# A nanobody's interface with a PASTA domain protein

The target was a beta-lactam-binding protein with a PASTA domain, from Actinomycetospora.

Target sequence: MSEDTATTSSRPAARVPELTGVPVSEAHDRALDAGLLAVPENAFHTAAGRAHVGRQDPEPGTSVETGSIVRIWISSD

Starting nanobody, numbered sequentially along the chain: QVQLVESGGGLVQPGGSLRLSCAASGFGFTIYAMGWYRQAPGKQRELVARFTSFGSTKYADSVKGRFTISGDNAKNTVYLQMNSLKPEDTAVYYCNAMVTGESNPDRLNIYWGQGTQVTVSS

In silico complex, binder last:
């Protein structure tokens, strides 16, 4: 597998981290570590604190501009 | 626009303490995170401590138990209490704020202070 890493990107990018499967507060923290903002697309809350990210968009590893949003869908299972 | 004003750096002996503060000024923004990064000569800038509006606090492993981040939401101010300072804590400490504007809430903006020097030396 060869990748032309000699080609300089004209625009710095942030890579979308893996947010699925973690508690919502950790997902927000991971997004901030990458320079991104996690935005809940649903207001699905439970008092038991079992809320975690069930789905995200874009997928992990996607290149986006710093400061971009990552949409997350919260699940209470 | 957001301005960050840092203070509290200086020269201190090993085992000493310093308290850094950083105030965010301006209006029309929502703060999602404030914190401190540091950079020693020849090293990459690293997170020291971050406090988020999501209720989480994160510390670098090398400072856990010695540094405490706290905030005063009424003043948009974050503090870093640094105790038991060691020579390896010597670095420029940068305040960081991650915010959204009220007119563009879907874009995270990242602001940095100019840095304050902390030197731990006997």
């Amino acid at each position: 597998m060869s990748e032309d890493t000699a080609t300089t990107s004209s625009r710095p990018a942030a890579r979308v981290p893996e947010l699925t499967g973690v508690p919502v507060s950790e997902a927000h923290d991971r997004a901030l570590d990458a320079g991104l903002l996690a935005v809940p697309e649903n207001a699905f809350h439970t008092a038991a604190g079992r809320a975690h990210v069930g789905r995200q968009d874009p997928e992990p590893g996607t290149s986006v501009e710093t400061g971009s949003i990552v949409r997350i869908w919260i699940s209470s299972d | 626009q957001v301005q960050l004003v840092e203070s509290g750096g200086g020269l201190v002996q090993p085992g000493g303490s310093l308290r850094l503060s950083c105030a965010a000024s301006g209006f029309g923004f929502t703060i999602y995170a404030m914190g401190w990064y540091r950079q020693a000569p020849g090293k990459q800038r690293e997170l020291v401590a971050r406090f988020t509006s999501f209720g989480s606090t994160k510390y670098a492993d090398s400072v856990k138990g010695r540094f405490t981040i706290s905030g005063d939401n009424a003043k948009n101010t974050v503090y870093l209490q640094m105790n038991s300072l060691k020579p390896e804590d010597t670095a420029v400490y940068y305040c960081n704020a991650m915010v959204t504007g009220e007119s563009n809430p879907d874009r995270l903006n990242i602001y940095w202070g100019q840095g304050t020097q902390v030197t731990v030396s006997s």

All structures, and every gain, loss or lack of change described here, were computed rather than measured.

## CDR2 and the target helix

The first step, Ser56Thr in the binder's CDR2 loop, made no appreciable predicted difference. Serine had only grazed target Asp29, whereas threonine hydrogen-bonded to it and rested against target Ser25. Despite the added contacts, the starting sequence remained the working design.

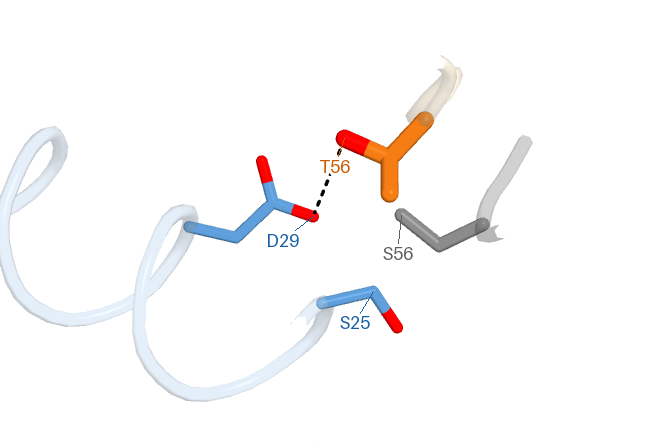
Ser56Thr beside target Ser25 and Asp29, with the old side chain in gray, the new one in orange and target residues in blue. Dashes in these pictures mark polar contacts in a single prediction; only those that persist from model to model count as bonds in the text.

Lys58Arg was also predicted to be neutral and was not kept. Both side chains formed a salt bridge with target Asp33, suggesting that either positive group served. Elsewhere, binder Tyr32 gained contacts with target His28 and Leu32, while binder Arg107 approached the like charge of target Arg11.

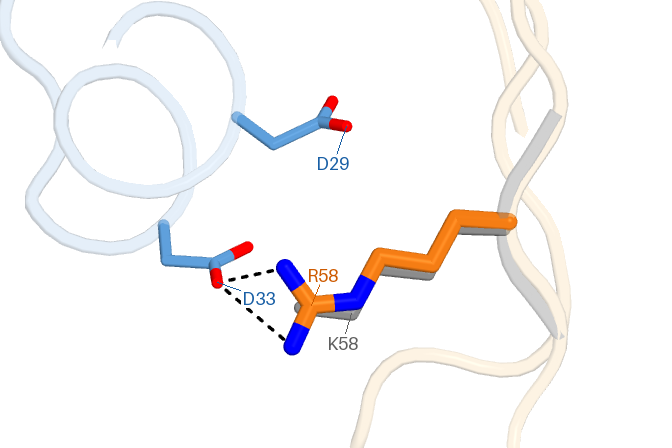
Lys58Arg near target Asp29 and Asp33, with the old binder laid onto the new pose.

Phe54Ala brought a predicted loss. The phenyl ring had lain against target His28, and alanine kept no steady contact with the target. A methyl group was probably too small to cover that surface.

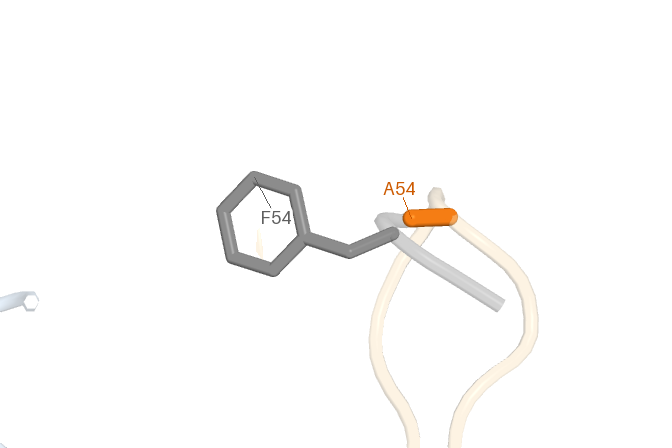
Phe54Ala, with the old binder laid onto the new pose and no target residue near enough to draw.

Arg50Trp caused a large predicted loss. Arginine had formed salt bridges with target Asp29 and Asp33 and a hydrogen bond to the Asp29 backbone. The variant could not be placed reliably on the target, so its contacts were unknown. A bulky, neutral ring was presumably a poor partner for two carboxylates a helical turn apart.

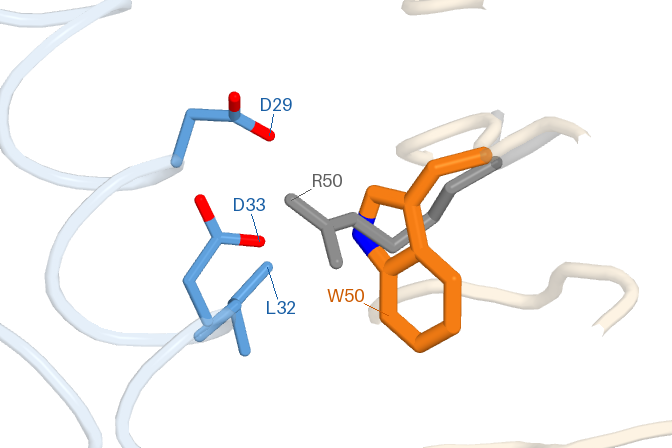
Arg50Trp laid onto the earlier design's pose, beside target Asp29, Leu32 and Asp33.

With Ser56Asn, the prediction stayed about level. Asparagine exchanged serine's glancing contact with target Asp29 for packing against target Ser25 and a hydrogen bond to its backbone. Binder Tyr32 and Arg107 also added contacts, to no evident benefit, and the working design was still the starting sequence.

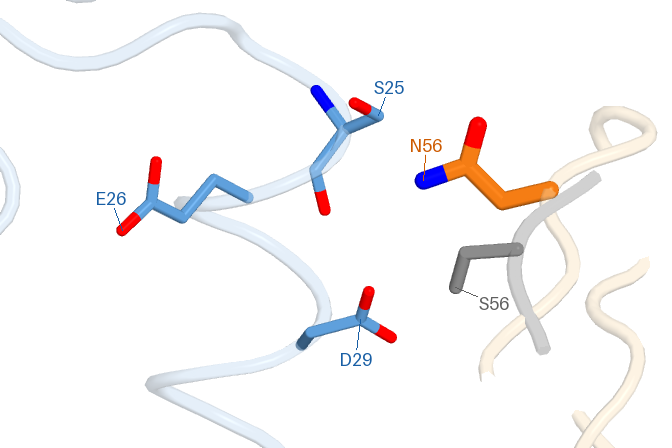
Ser56Asn with target Ser25, Glu26 and Asp29.

## CDR1 beside target Leu37

Tyr32Arg gave a predicted gain and entered the working design. Tyrosine had packed against target Leu37, which arginine only brushed, and binder Asp106 now met target Ile69. Extra positive charge may have suited this acidic target, but the local contacts did not explain the gain.

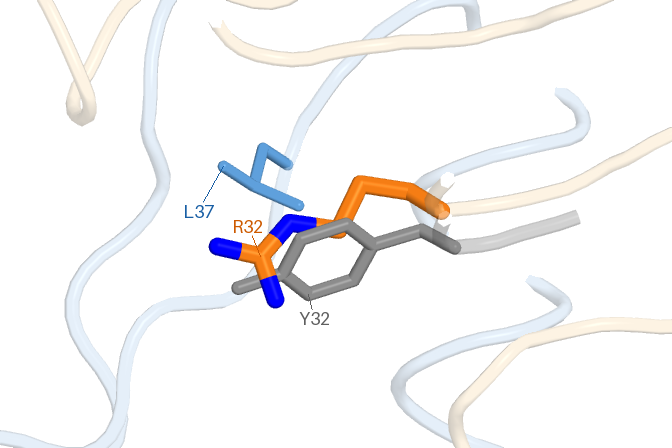
Tyr32Arg beside target Leu37.

## The helix and the target's Glu65 to Arg71 segment

The next step combined Arg50Gln with Asp106Tyr, at a large predicted loss. Glutamine gave up the salt bridges to target Asp29 and Asp33 and scarcely reached His28 and Leu32. Where Asp106 had packed against target Ile69, tyrosine made a backbone hydrogen bond with it and leaned on target Arg71.

The binder shifted, with its Thr52 and Ser56 replacing Phe54 against target His28, and its Met98 leaving target Leu32. Removal of Arg50 was a plausible cause, given the tryptophan result, but the two mutations were not separated.

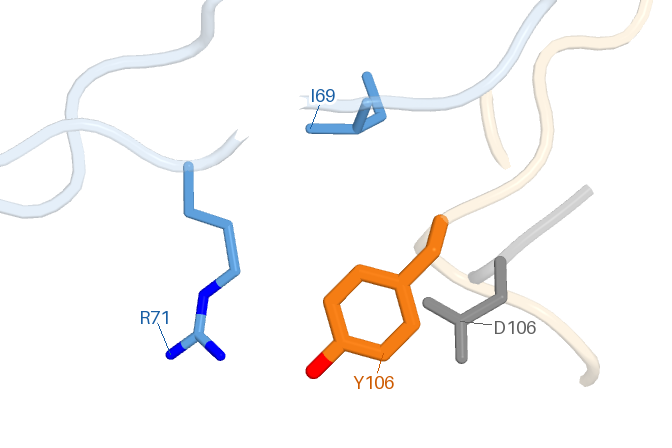
Asp106Tyr near target Ile69 and Arg71, with the old binder laid onto the new pose.

A predicted loss followed Arg107Pro in CDR3. Arginine had paired with target Glu65, hydrogen-bonded to the Thr66 backbone and lain against Gly67. Proline only skimmed target Arg11 and Gly67. New contacts elsewhere, including binder Pro105 against target Val39, apparently could not replace the polar interactions.

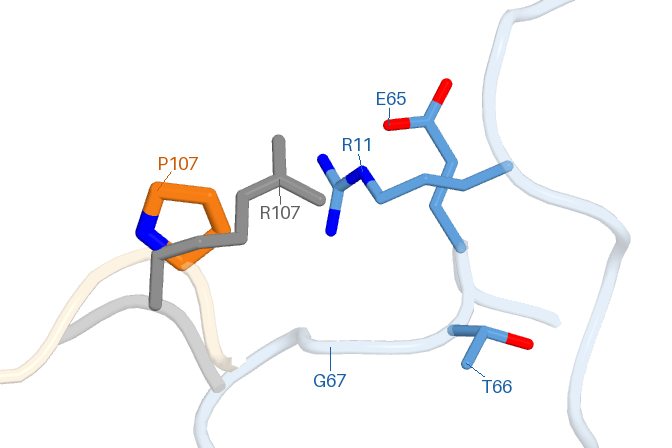
Arg107Pro with target Arg11, Glu65, Thr66 and Gly67.

Leu108Ser produced a large predicted loss. Leucine had nestled among target Leu32, Leu36, Leu37 and Gly67, sharing a backbone hydrogen bond with Gly67. Serine still contacted Gly67, and its backbone bonded to target Arg11, but it left the leucines and the pose shifted. Although binder Ala33 and Met98 took up contacts there, a small polar residue seemed ill suited to this hydrophobic patch.

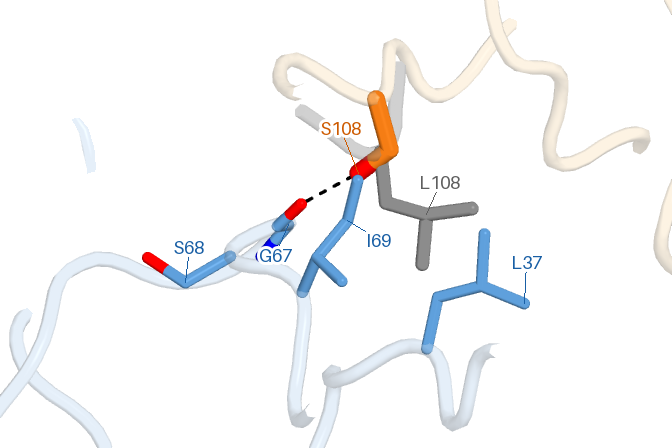
Leu108Ser near target Leu37, Gly67, Ser68 and Ile69, with the old binder laid onto the new pose.

## CDR1 and the polar contacts of CDR2 and CDR3

Phe29Leu left the prediction essentially unchanged and was set aside. Neither side chain at this CDR1 position steadily touched the target, which probably explained the tolerance.

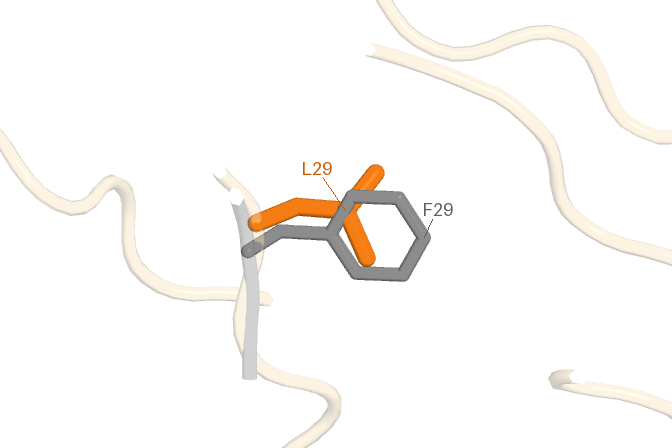
Phe29Leu, with no target residue near enough to draw.

Together, Arg32Lys and Arg107Pro led to a predicted loss. Lysine settled against target Leu37 more fully than arginine had, while proline again forfeited the bonds to target Glu65 and Thr66. Arg107Pro had been unfavorable alone and could account for the result, leaving the effect of lysine uncertain.

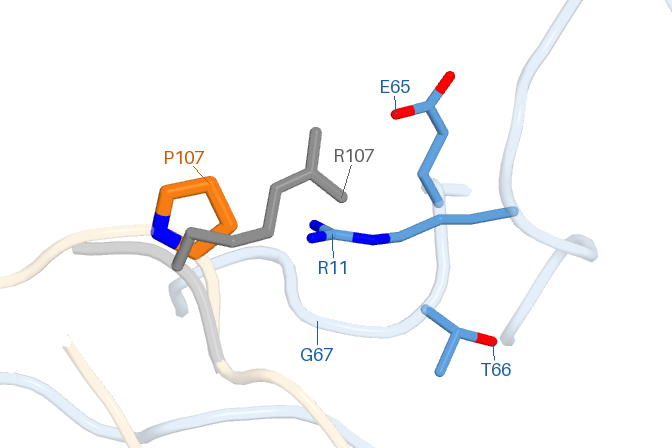
Arg107Pro in the double mutant, beside target Arg11, Glu65, Thr66 and Gly67.

Pairing Ser56Thr with Asp106Arg yielded a predicted gain, and both were carried forward. Threonine again engaged target Ser25 and Asp29. Arg106 kept the packing against target Ile69 and added a salt bridge to Glu41, despite lying near the positive Arg71 of the target. Threonine's earlier neutrality pointed toward this bridge as the cause, but Asp106Arg was never tested alone.

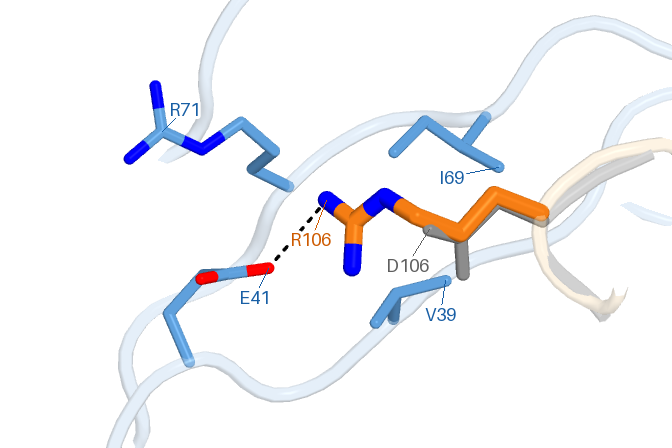
Asp106Arg among target Val39, Glu41, Ile69 and Arg71.

## Around target Leu32 and Leu37

Leu108Ile resulted in a large predicted loss. Isoleucine retained the contacts with target Leu36, Leu37 and Gly67, including the backbone hydrogen bond, but missed Leu32. Binder Ala33 and Arg50 met that residue instead, and binder Thr56 lost its hydrogen bond to target Asp29. Branching next to the backbone may have fitted poorly, though these modest changes did not explain so large an effect.

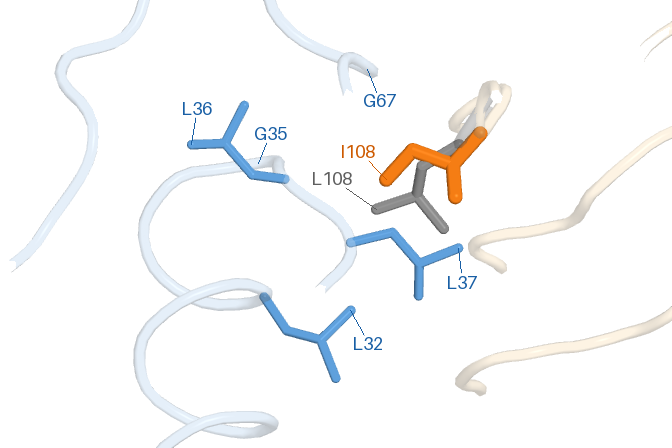
Leu108Ile with target Leu32, Gly35, Leu36, Leu37 and Gly67.

Thr52Ser, in CDR2, brought a predicted gain and joined the working design. Threonine had pressed against target Leu32, whereas serine made only faint contact with Leu32 and Asp29. Binder Ala33 and Arg50 now packed against Leu32, and Arg50 hydrogen-bonded to the Asp29 backbone. Removing a methyl group may have let these neighbors sit better on the helix.

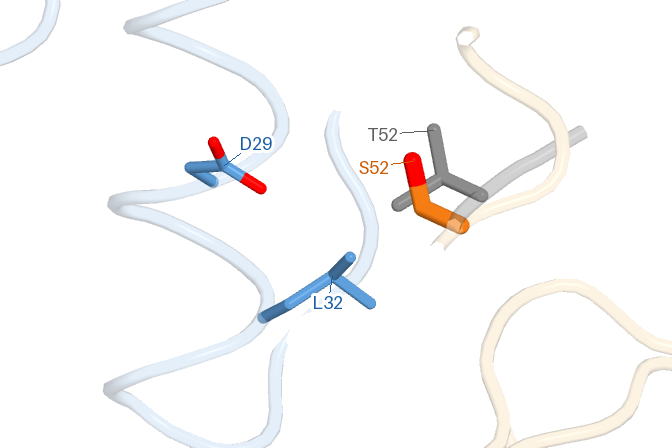
Thr52Ser beside target Asp29 and Leu32.

For Arg32Pro, the outcome was a predicted loss. Proline made fuller contact with target Leu37 than arginine had, but binder Arg107 lost its hydrogen bond to the backbone of target Thr66. The missing charge or a more constrained loop could have been responsible.

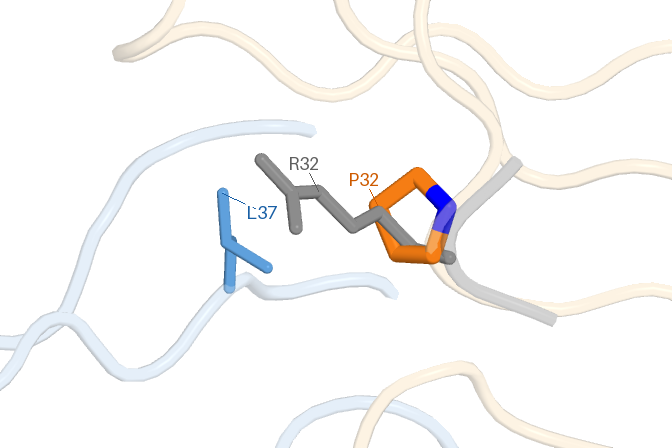
Arg32Pro beside target Leu37.

## The target's acidic side chains

Reverting two positions through Thr56Ser and Arg106Asp gave a predicted loss. Serine kept the hydrogen bond to target Asp29 but not the packing against Ser25 and Asp29. Aspartate still touched target Ile69 but could not pair with Glu41, and binder Arg107 lost its bond to target Thr66. This supported the Thr56 and Arg106 pair without showing what each contributed.

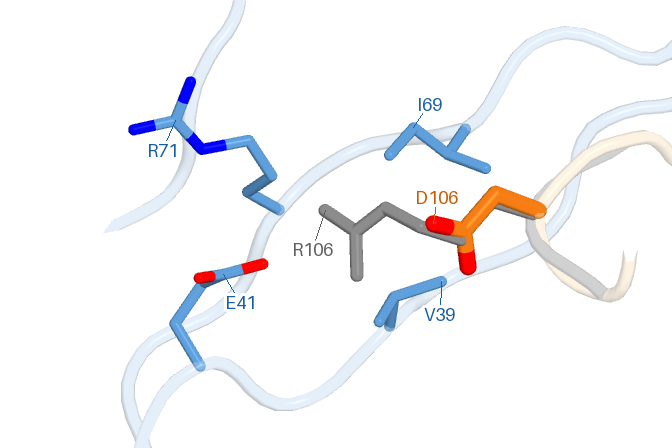
Arg106Asp among target Val39, Glu41, Ile69 and Arg71.

Lys58Thr with Arg107Tyr also registered a predicted loss. Threonine lost the salt bridge to target Asp33. Tyrosine bonded to the backbone of target Thr66 and lay against Gly67, but lacked the bridge to Glu65. Binder Ala33 and Arg50 came away from target Leu32 as well. The lost charge pairs probably mattered, in unknown proportions.

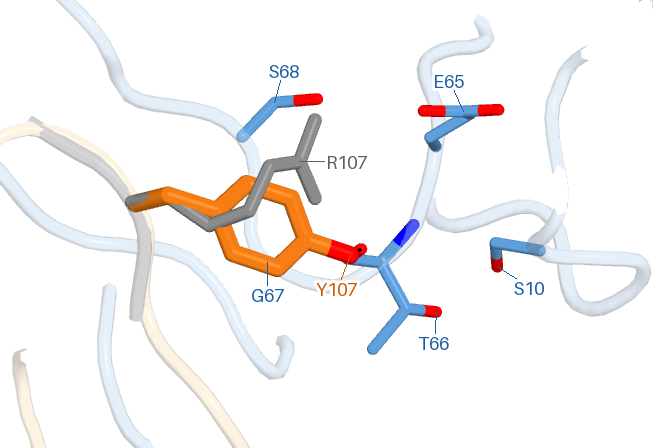
Arg107Tyr with target Ser10, Glu65, Thr66, Gly67 and Ser68.

## CDR1 and CDR3 at the leucine patch

A step joining Arg32Asn and Leu108Met ended in a predicted loss. Asparagine packed against target Leu37, which arginine had only grazed. Methionine preserved leucine's contacts and reached target Leu32, which Leu108 by then no longer did, while binder Ile110 lost contact with target Gly35. The contacts did not reveal which mutation was responsible.

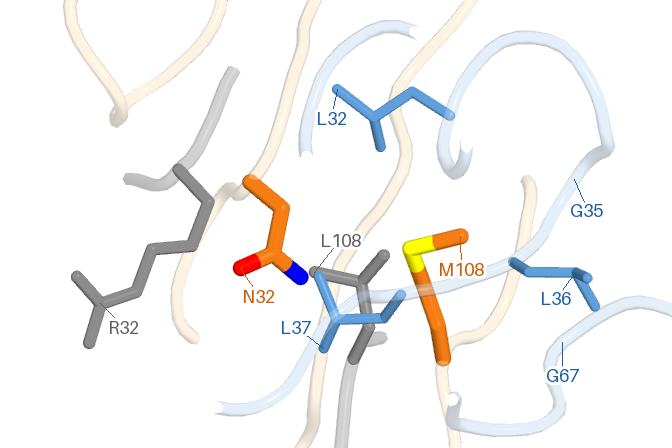
Leu108Met and Arg32Asn with target Leu32, Gly35, Leu36, Leu37 and Gly67.

Arg32Tyr, a return to the starting residue, incurred a predicted loss. Tyrosine regained its packing against target Leu37, but binder Ala33 and Arg50 lost theirs against target Leu32. Binder Arg106 no longer lay near target Arg71, a relief that apparently did not compensate. Arginine had thus been preferred to tyrosine in two backgrounds.

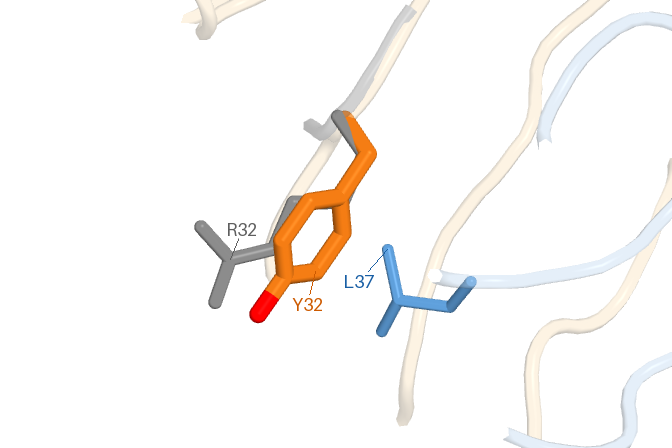
Arg32Tyr beside target Leu37.

## The assembled interface

The best design was the one reached with Thr52Ser. It carried Tyr32Arg, Thr52Ser, Ser56Thr and Asp106Arg, showed a large predicted gain over the start, and had a confidently modelled interface.

Final sequence: QVQLVESGGGLVQPGGSLRLSCAASGFGFTIRAMGWYRQAPGKQRELVARFSSFGTTKYADSVKGRFTISGDNAKNTVYLQMNSLKPEDTAVYYCNAMVTGESNPRRLNIYWGQGTQVTVSS

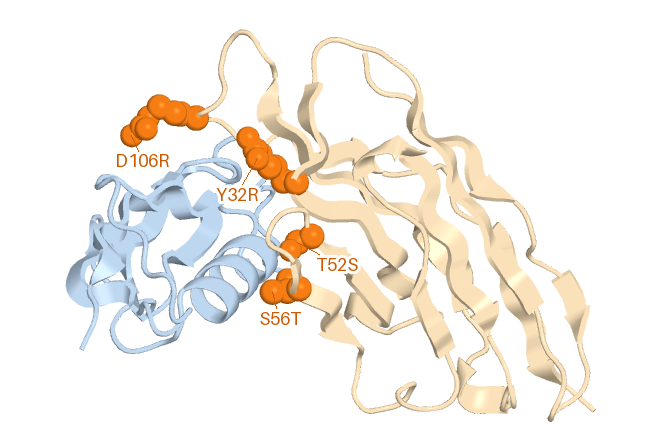
The final complex, with the target in pale blue, the binder in pale orange and side chains that differ from the start as orange spheres.

The predictions favored a binder that covered the target's leucine patch and met the surrounding acids with positive charge. Binder Arg50 bridged target Asp29 and Asp33, lysine or arginine at binder position 58 paired with Asp33, and binder Arg107 paired with target Glu65. Binder Arg106, facing target Glu41, was favored in combination with Thr56.

For the nonpolar contacts, the predictions favored leucine specifically at binder position 108, against target Leu36, Leu37 and Gly67. They also favored keeping the ring of binder Phe54, which finally lay over target His28, Leu32 and Leu37. Binder Ala33, Met98 and Ile110 completed the packing but were not varied. A small serine was preferred at binder position 52, and arginine at 32, although neither made much direct contact.

The changes to avoid, by these predictions, were replacing Arg50, putting serine or isoleucine at 108, trimming Phe54 to alanine, placing proline at 32 or 107, and giving up the salt bridges. Added contact alone was a poor guide, since no variant that packed binder position 32 more fully against target Leu37 improved on arginine.